User: The target is a DUF5072 family protein from Bacillales, and the binder is a 65-residue minibinder.
Target sequence: MYQRLNPTVIRAAVINRIKEYTGQNCYDKVPQNASIPFYAIPTVLQKANDSKTMARDTFEILIHAFADGSSSINIDSMTTALYEALSDYIELDDYEVTLQQFDGVNQILEQEDGSDMAVVSLRITVLYGFKMKI
Starting binder sequence: SKPLWMILYMYGQQVQEVLQNGSDEEKREMKKKLLEFKENFFKENSDEKKKKFVSTYVSALIRAL

Backbone model:
């Protein structure tokens, strides 16, 4: 018997990895007075991805980056840092990550206040185990 | 009034809630809501970069539903 991973747990793990490797703030809920640069992960999309023999979920984690828009280097360095920080698989107690990869087009939104935002999608597959009977 | 990034942020959170606690009907309604948002945004905005950003973001949310 397996318990499916709570998206709050995987979000916290990704937030902590980003903060540890980049030194930047990373929020699940952006504070009213957040100072750029920062990351935010407001959205984790959990979908069952079972096969006939395996119980597993896919998590799509939408990582937002906010940077000063005076130069494209600022937002680009933040997304490059994400690729570096998340190159190694996330480690979760009692859960097995079997796939971790970036799978989105890195689009930049130029914002009205002169900042830039990027959204990078991280896909993580977690295997819970093999099904007992079909 | 709300900046575009906040609007998209809000939709992402709504989709997450529907995936966790929603019925099949609520998922279909969320898809309709997202498509209506995108259609209205395209109708009211001419900035092709913003339209592409919105389209990409909305597609990611719909794909999960």
């Amino acid at each position: 018997m397996y318990q499916r991973l709570n998206p709050t747990v995987i979000r916290a793990a990704v937030i902590n990895r980003i903060k540890e490797y980049t030194g930047q703030n990373c929020y699940d809920k952006v504070p009213q007075n957040a100072s750029i640069p920062f990351y935010a992960i407001p959205t984790v999309l959990q979908k069952a991805n079972d096969s006939k023999t395996m119980a597993r979920d896919t998590f799509e984690i939408l990582i937002h980056a906010f940077a000063d828009g005076s130069s494209s280097i600022n937002i680009d360095s933040m997304t490059t840092a994400l690729y570096e920080a998340l190159s190694d698989y996330i480690e979760l107690d009692d859960y097995e990550v079997t796939l971790q990869q970036f799978d989105g087009v890195n689009q930049i939104l130029e914002q009205e206040d002169g900042s830039d935002m990027a959204v990078v999608s991280l896909r993580i597959t977690v295997l819970y185990g093999f099904k007992m009977k079909i | 009034s709300k900046p575009l990034w906040m609007i998209l942020y809000m939709y992402g959170q709504q989709v997450q809630e529907v995936l966790q606690n929603g019925s099949d009907e609520e998922k279909r309604e969320m898809k309709k809501k997202l498509l209506e948002f995108k259609e209205n945004f395209f109708k009211e905005n001419s900035d092709e970069k913003k339209k592409k950003f919105v389209s990409t973001y909305v597609s990611a949310l719909i794909r999960a539903l």
Everything here is computed, not measured: the structures are models, and each outcome is a prediction based on a model's interface score. First change, in helix 2 of the binder: Phe42 to Leu. Does it impair predicted binding to the target?

Advisor: No; predicted binding is left about as it was, and the starting design remains the incumbent. Phe42 has no steady contact with the target, and neither does Leu42. Swapping one greasy side chain for another away from the interface probably gives the target little to notice.

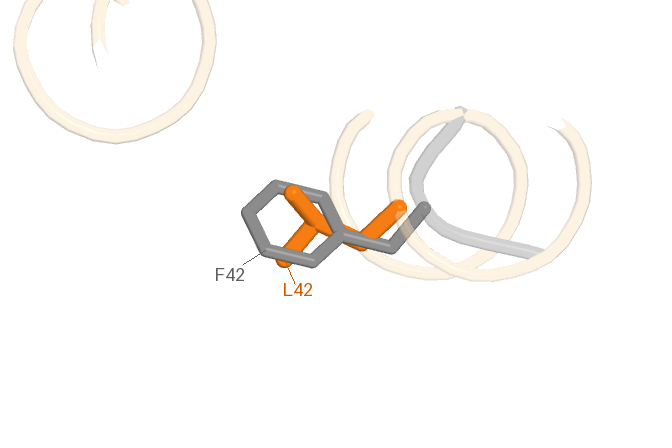
Close-up of Phe42 to Leu, with the old side chain in gray and the new one in orange; no target residue, which would be blue, is close enough to be drawn. In every panel, a dashed line is a polar contact in that particular model; the discussion ignores those that don't recur across predictions.

User: Now helix 1, Tyr9 to Gln. Is this mutant predicted to strengthen or weaken binding?

Advisor: Predicted to strengthen it, by a plain margin, so Gln9 is carried forward. That is surprising from the contacts. Tyr9 hydrogen-bonds to the backbone of the target's Asp28 and Val30 and rests against Val30 and Pro42. Gln9 keeps only Pro42. Elsewhere, the binder's Lys50 gains contact with Leu109, while Gln13 and Leu61 each lose one. These contacts don't explain the gain.

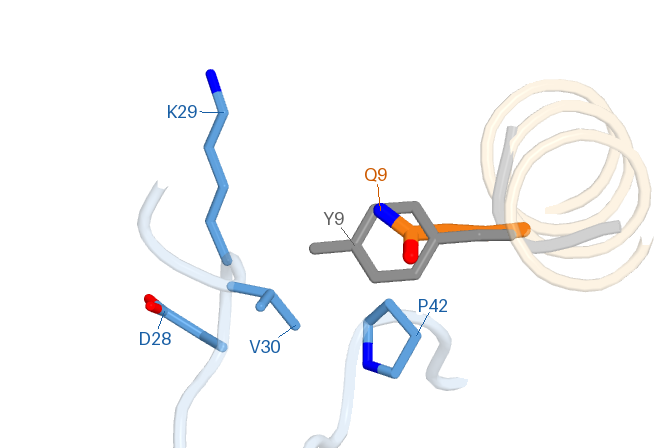
Close-up of Tyr9 to Gln, with the target's Asp28, Lys29, Val30 and Pro42.

User: Staying in helix 1, take Gly12 to Asp. Is that an improvement over the incumbent for binding the target?

Advisor: No, it's predicted to be a large step backward, and the incumbent stands. Gly12 has no side chain and only grazes the target's Thr43 and Leu45. With Asp12, the model no longer settles on a reliable placement, so there are no new contacts to read. A likely reason is that this close approach has little room for a larger, charged residue.

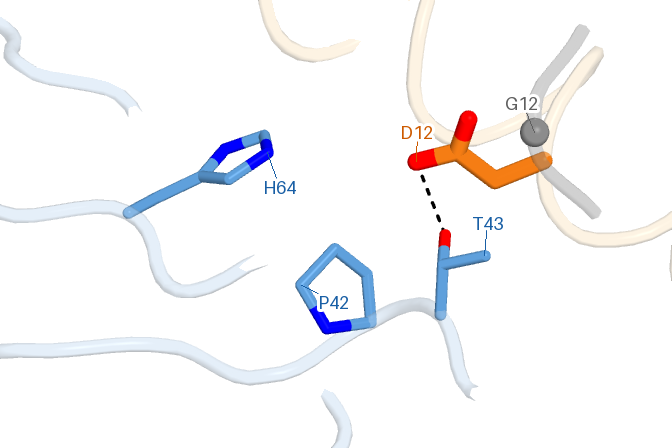
Close-up of Gly12 to Asp, with the target's Pro42, Thr43 and His64.

User: What about Leu19 to Phe, further along helix 1? Does it impair predicted binding?

Advisor: Yes, severely, according to the prediction; Leu19 stays. Leu19 sits against the target's Leu45, one greasy side chain on another. Phe19 is just as greasy but bulkier, and the model can't place it with confidence. Size, rather than polarity, is the probable problem.

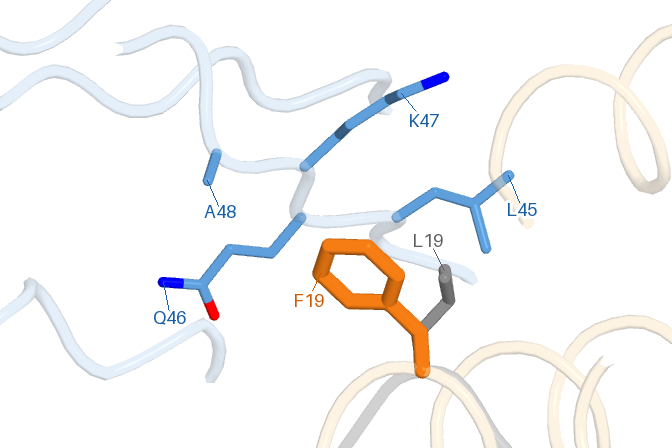
Close-up of Leu19 to Phe, with the target's Leu45, Gln46, Lys47 and Ala48.

User: Next is Gln16 to Glu, also in helix 1. Is the mutant predicted to strengthen or weaken binding?

Advisor: Predicted to strengthen it, and by a lot, so Glu16 joins Gln9 in the incumbent. Gln16 already touches the target's Val44 and hydrogen-bonds to its backbone. Glu16 keeps both contacts and adds a salt bridge to the target's Arg11. The new pairing of opposite charges probably drives much of the gain. Nearby, the binder's Gln20 also picks up contacts with Pro7 and Gln46, although Trp5 loses a hydrogen bond to Gln111.

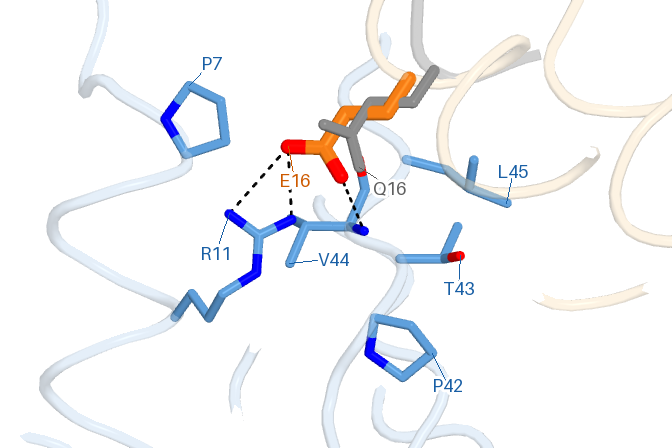
Close-up of Gln16 to Glu, with the target's Pro7, Arg11, Pro42, Thr43, Val44 and Leu45.

User: Over to helix 3, with Tyr57 to Phe. Is it an improvement over the incumbent for binding the target?

Advisor: No, it's predicted to be on par, so Tyr57 stays. Tyr57 hydrogen-bonds to the target's His64 and touches His64 and Val119. Phe57 has no hydroxyl and loses that bond, but it keeps Val119 and gains Leu62. The aromatic ring's greasy contacts may make up for the lost polar one.

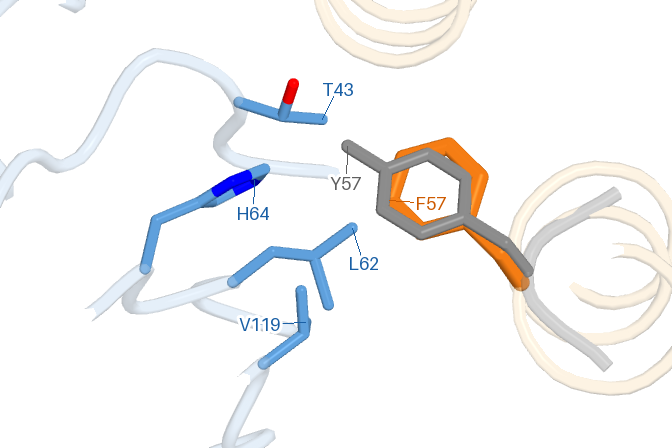
Close-up of Tyr57 to Phe, with the target's Thr43, Leu62, His64 and Val119.

User: Back at position 19, try a charge: Leu19 to Lys. Does that impair predicted binding?

Advisor: Yes, binding is predicted to be much weaker, and Leu19 is kept. Leu19's contact with the target's Leu45 disappears, and Lys19 merely grazes Gln46. The binder's Val15 also lets go of Leu45, and Glu16 loses its packing against Val44. A charged side chain is a poor partner for leucine, which probably accounts for at least part of the loss.

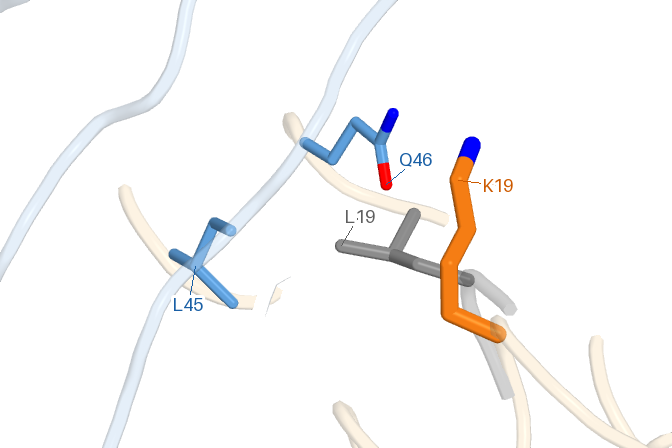
Close-up of Leu19 to Lys, with the target's Leu45 and Gln46.

User: Glu17 to Asp is a smaller change in helix 1. Is this mutant predicted to strengthen or weaken binding?

Advisor: Neither; predicted binding stays about the same, and the incumbent is unchanged. Glu17 makes no steady contact with the target, and nor does Asp17. The charge is the same and the side chain only slightly shorter, so a flat result is unsurprising.

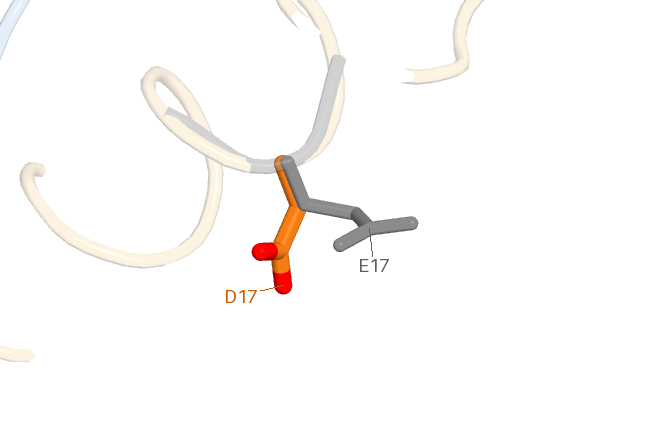
Close-up of Glu17 to Asp, with no target residue close enough to be drawn.

User: Then position 16 again, this time stripped down: Glu16 to Ala. Is it an improvement over the incumbent?

Advisor: No, it's a predicted step backward, a plain one, and Glu16 remains. Glu16 offers a salt bridge to the target's Arg11, a hydrogen bond to Val44's backbone and packing on Val44. Ala16 only brushes Val44 and Leu45. Its short, uncharged side chain can't replace the polar contacts, the likeliest reason for the drop. A new salt bridge from the binder's Arg63 to Asp103 doesn't make up for it.

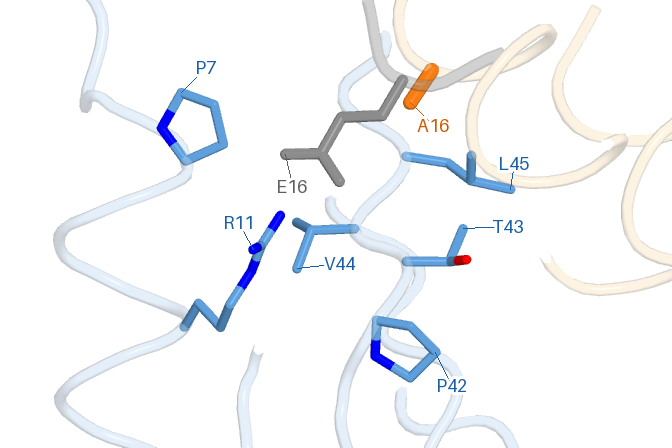
Close-up of Glu16 to Ala, with the target's Pro7, Arg11, Pro42, Thr43, Val44 and Leu45.

User: Near the start of helix 1, consider Trp5 to Asp. Does this drastic change impair predicted binding?

Advisor: No; predicted binding is about level, though Trp5 stays in the incumbent. Trp5 lies against the target's Val30, Phe66, Gln111 and Met117. Asp5 is modelled touching all of these but Val30. Putting a small, charged residue beside Phe66 and Met117 would normally look costly, and the contacts don't show why it isn't here.

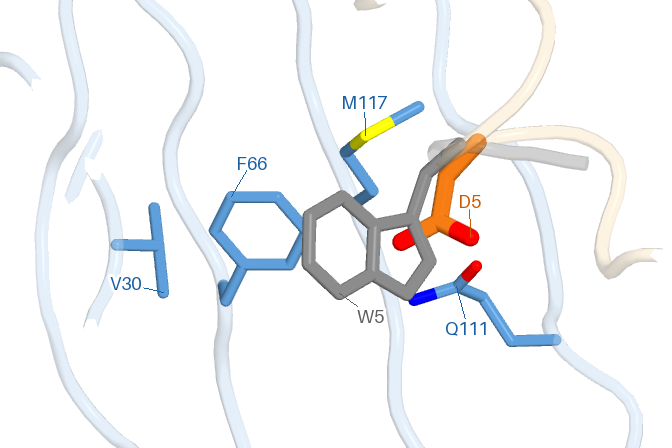
Close-up of Trp5 to Asp, with the target's Val30, Phe66, Gln111 and Met117.

User: In helix 3, Phe53 to Tyr adds just a hydroxyl. Is the mutant predicted to strengthen or weaken binding?

Advisor: Predicted to weaken it, plainly, so Phe53 is retained. Phe53 touches the target's Gln107, Ile108, Leu109, Met117 and Val119. Tyr53 gains a hydrogen bond to His64 but keeps only Leu109, Met117 and Val119 as packing partners. The added polar group probably suits this largely greasy patch less well. The binder's Leu4, Val15 and Lys50 lose contacts too, so the cost may not all arise at position 53.

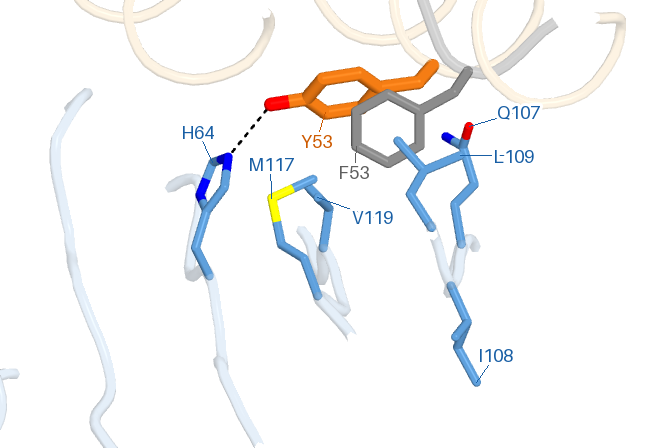
Close-up of Phe53 to Tyr, with the target's His64, Gln107, Ile108, Leu109, Met117 and Val119.

User: Glu16 to Asp keeps the charge at position 16 but shortens the side chain. Is it an improvement over the incumbent?

Advisor: No, it's predicted to fall far behind, and Glu16 holds its place. Asp16 loses the salt bridge to the target's Arg11 and the hydrogen bond to Val44's backbone, leaving only a light touch on Val44 and Leu45. Asp is one carbon shorter than Glu, so reach is the likely difference. Gln20's contacts with Pro7 and Gln46 vanish as well.

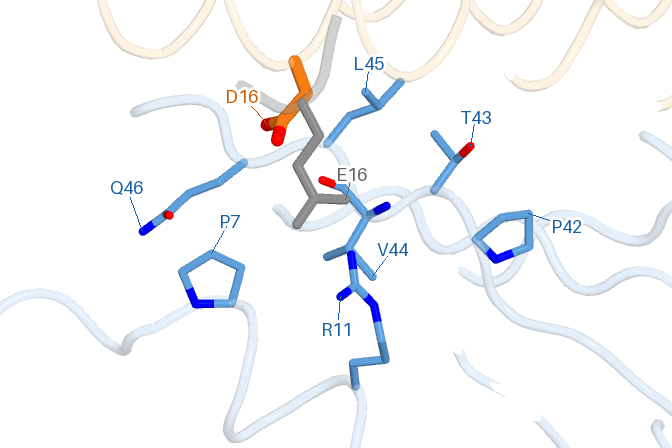
Close-up of Glu16 to Asp, with the target's Pro7, Arg11, Pro42, Thr43, Val44, Leu45 and Gln46.

User: Close to the end of helix 3 comes Arg63 to Gln. Does removing that charge impair predicted binding?

Advisor: No; predicted binding is essentially intact, and the incumbent keeps Arg63. Arg63 meets the target's Lys47 through a hydrogen bond from its own backbone, not its side chain. Gln63 is left with a faint contact there. Since the arginine side chain has no steady contact of its own, losing its charge probably matters little.

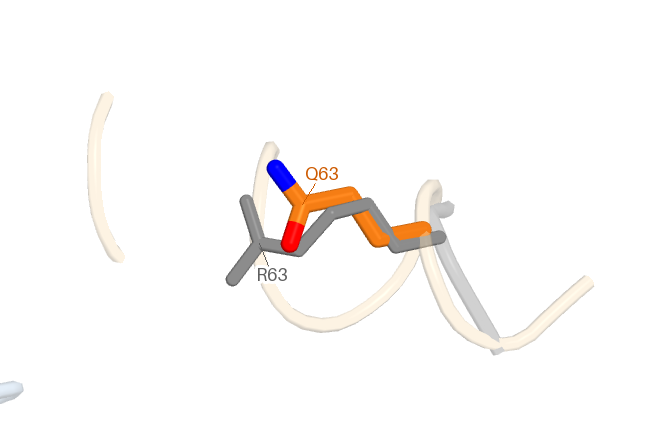
Close-up of Arg63 to Gln, with no target residue close enough to be drawn.

User: Return to position 5 with a gentler swap, Trp5 to Tyr. Is it predicted to strengthen or weaken binding?

Advisor: Neither; it's predicted to come out about even, so Trp5 remains. Tyr5 keeps the target's Val30, Phe66 and Met117 and gives up Gln111. It is still aromatic, which probably helps preserve the greasy contacts. The binder's Gln9 also picks up Val30.

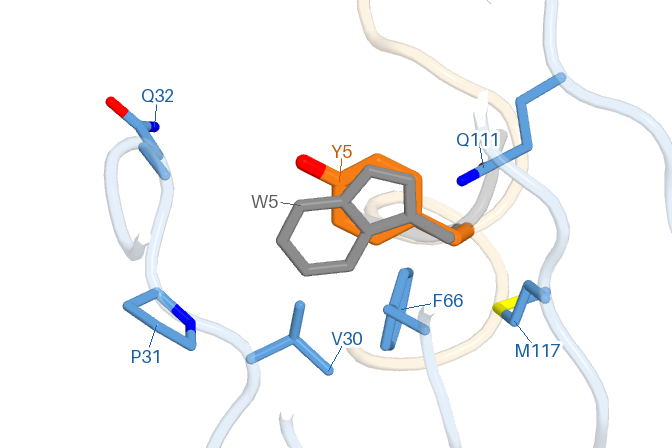
Close-up of Trp5 to Tyr, with the target's Val30, Pro31, Gln32, Phe66, Gln111 and Met117.

User: Leu61 to Val, in helix 3, trims a greasy side chain slightly. Is that an improvement over the incumbent?

Advisor: No, it's predicted to be a big step backward, and Leu61 stays. Both Leu61 and Val61 touch the target's Leu45, so the direct contact survives on paper. Val is smaller and may fill the space less well. Around it, Val15 loses Leu45, Phe53 loses Ile108 and Tyr57 loses its hydrogen bond to His64. Those losses fit the direction of the result, but don't fully explain its size.

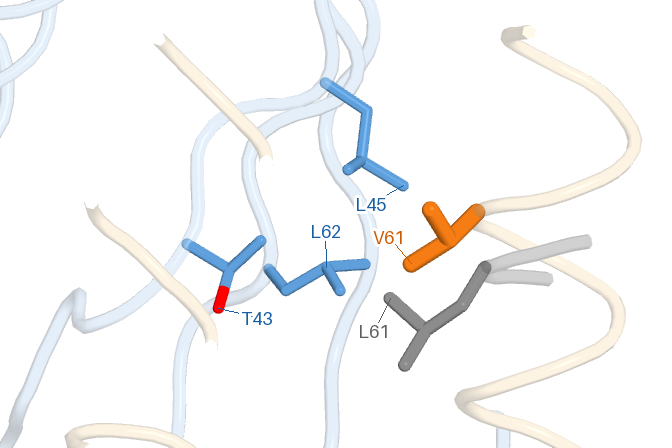
Close-up of Leu61 to Val, with the target's Thr43, Leu45 and Leu62.

User: At position 53, what about a larger ring, Phe53 to Trp? Does it impair predicted binding?

Advisor: Yes, the predicted loss is large, and Phe53 is kept. Trp53 still touches the target's Gln107, Leu109, Met117 and Val119, and it gains a hydrogen bond to Gln107's backbone. It loses Ile108. With so many contacts retained, the list alone doesn't explain the drop; the extra bulk may simply fit poorly.

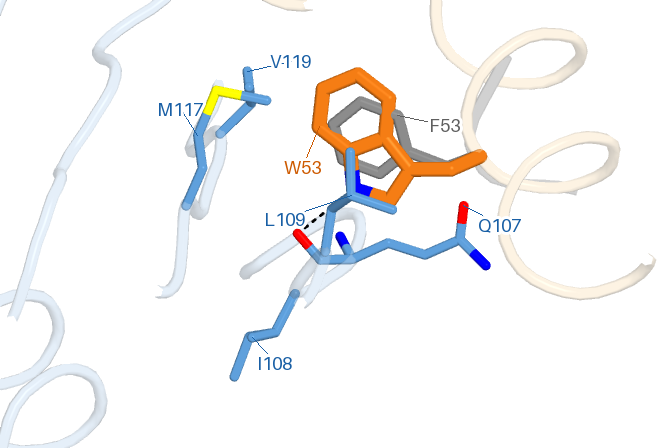
Close-up of Phe53 to Trp, with the target's Gln107, Ile108, Leu109, Met117 and Val119.

User: One more option at position 16 is Glu16 to Thr. Is the mutant predicted to strengthen or weaken binding?

Advisor: Predicted to weaken it, heavily, so Glu16 stays put. Thr16 keeps both the packing on the target's Val44 and the hydrogen bond to its backbone, but it is uncharged and loses the salt bridge to Arg11. That missing charge pair is the likeliest culprit. Gln20's hydrogen bond to Gln46 goes too.

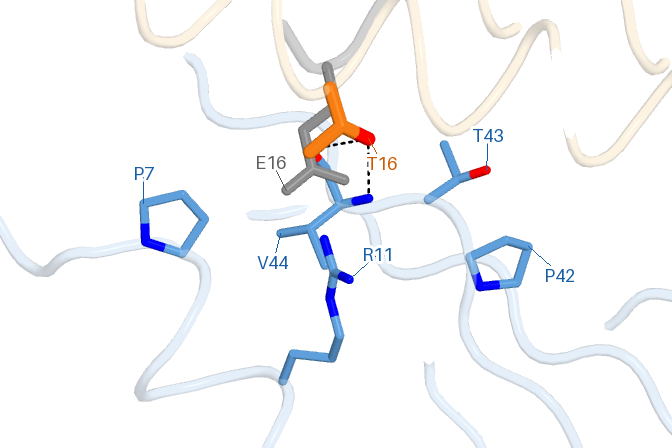
Close-up of Glu16 to Thr, with the target's Pro7, Arg11, Pro42, Thr43 and Val44.

User: And Met6 to Val, in helix 1: is it an improvement over the incumbent for binding the target?

Advisor: No, it's predicted to be on par, and Met6 is retained. Neither Met6 nor Val6 has a steady contact with the target. One greasy residue replaces another, with no interface contact to gain or lose.

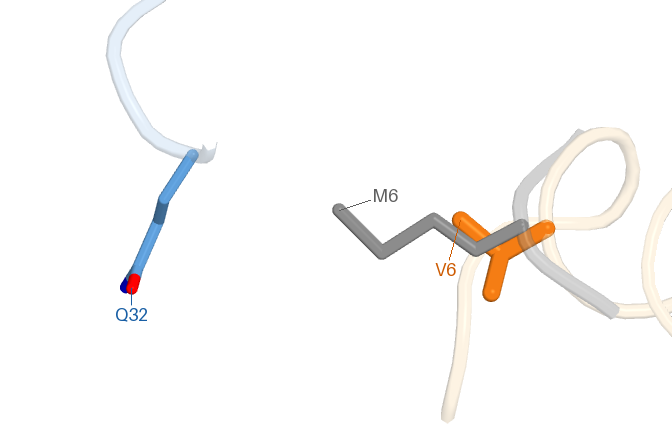
Close-up of Met6 to Val, with the target's Gln32.

User: Position 9 now holds Gln. Does Gln9 to Ile impair predicted binding?

Advisor: No, it's predicted to improve binding plainly, and Ile9 enters the incumbent. Gln9 touches only the target's Pro42; Ile9 touches Pro42 and His64. A greasy side chain probably suits Pro42 better than a polar one. The binder's Phe53 loses Val119, a cost the prediction appears to absorb.

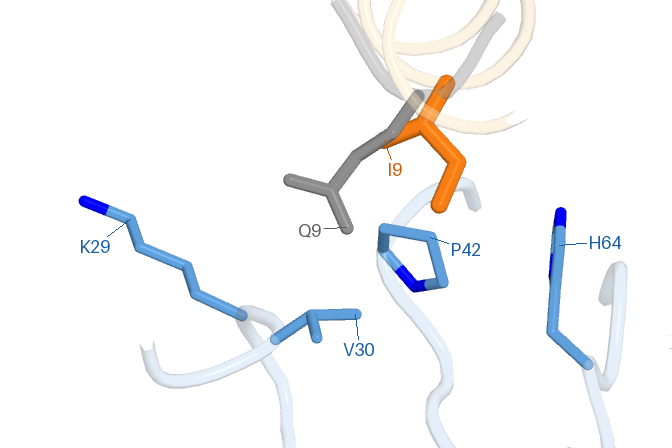
Close-up of Gln9 to Ile, with the target's Lys29, Val30, Pro42 and His64.

User: Which design is the overall best, and what does it teach about this target?

Advisor: It is the incumbent that now carries two changes from the start, Tyr9 to Ile and Gln16 to Glu, and it is predicted to bind far better than the starting design.
Final binder sequence: SKPLWMILIMYGQQVEEVLQNGSDEEKREMKKKLLEFKENFFKENSDEKKKKFVSTYVSALIRAL

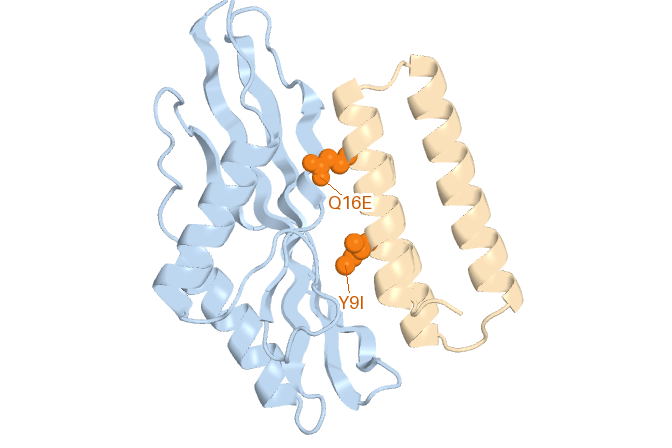
The whole final complex, with the target in pale blue, the binder in pale orange and the side chains that differ from the start as orange spheres.

The predictions favor a binder with one well-placed negative charge among snugly fitted greasy side chains. Position 16 is the clearest case. Glu reaches the target's Arg11 while holding Val44, and Gln, Ala, Asp and Thr all rank lower, so both charge and length seem to matter.

Around the target's Leu45, keep Leu at 19 and 61. Phe and Lys fail at 19 in the predictions, as does Val at 61, so avoid changing size or adding charge there. Keep Gly12 small; Asp is strongly disfavored. At 53, Phe is preferred against the target's Leu109 and Met117, and neither a hydroxyl nor a bigger ring helps.

Position 9 favors Ile over Gln, and Gln over Tyr, though contacts explain the first preference better than the second. Position 5 is tolerant: Trp, Tyr and even Asp rank alike. At 57, Phe does as well as Tyr, so the hydrogen bond to His64 seems dispensable. The changes tried at 6, 17, 42 and 63 make little predicted difference, so effort is better spent on the positions facing Arg11, Pro42, Val44, Leu45 and Leu109.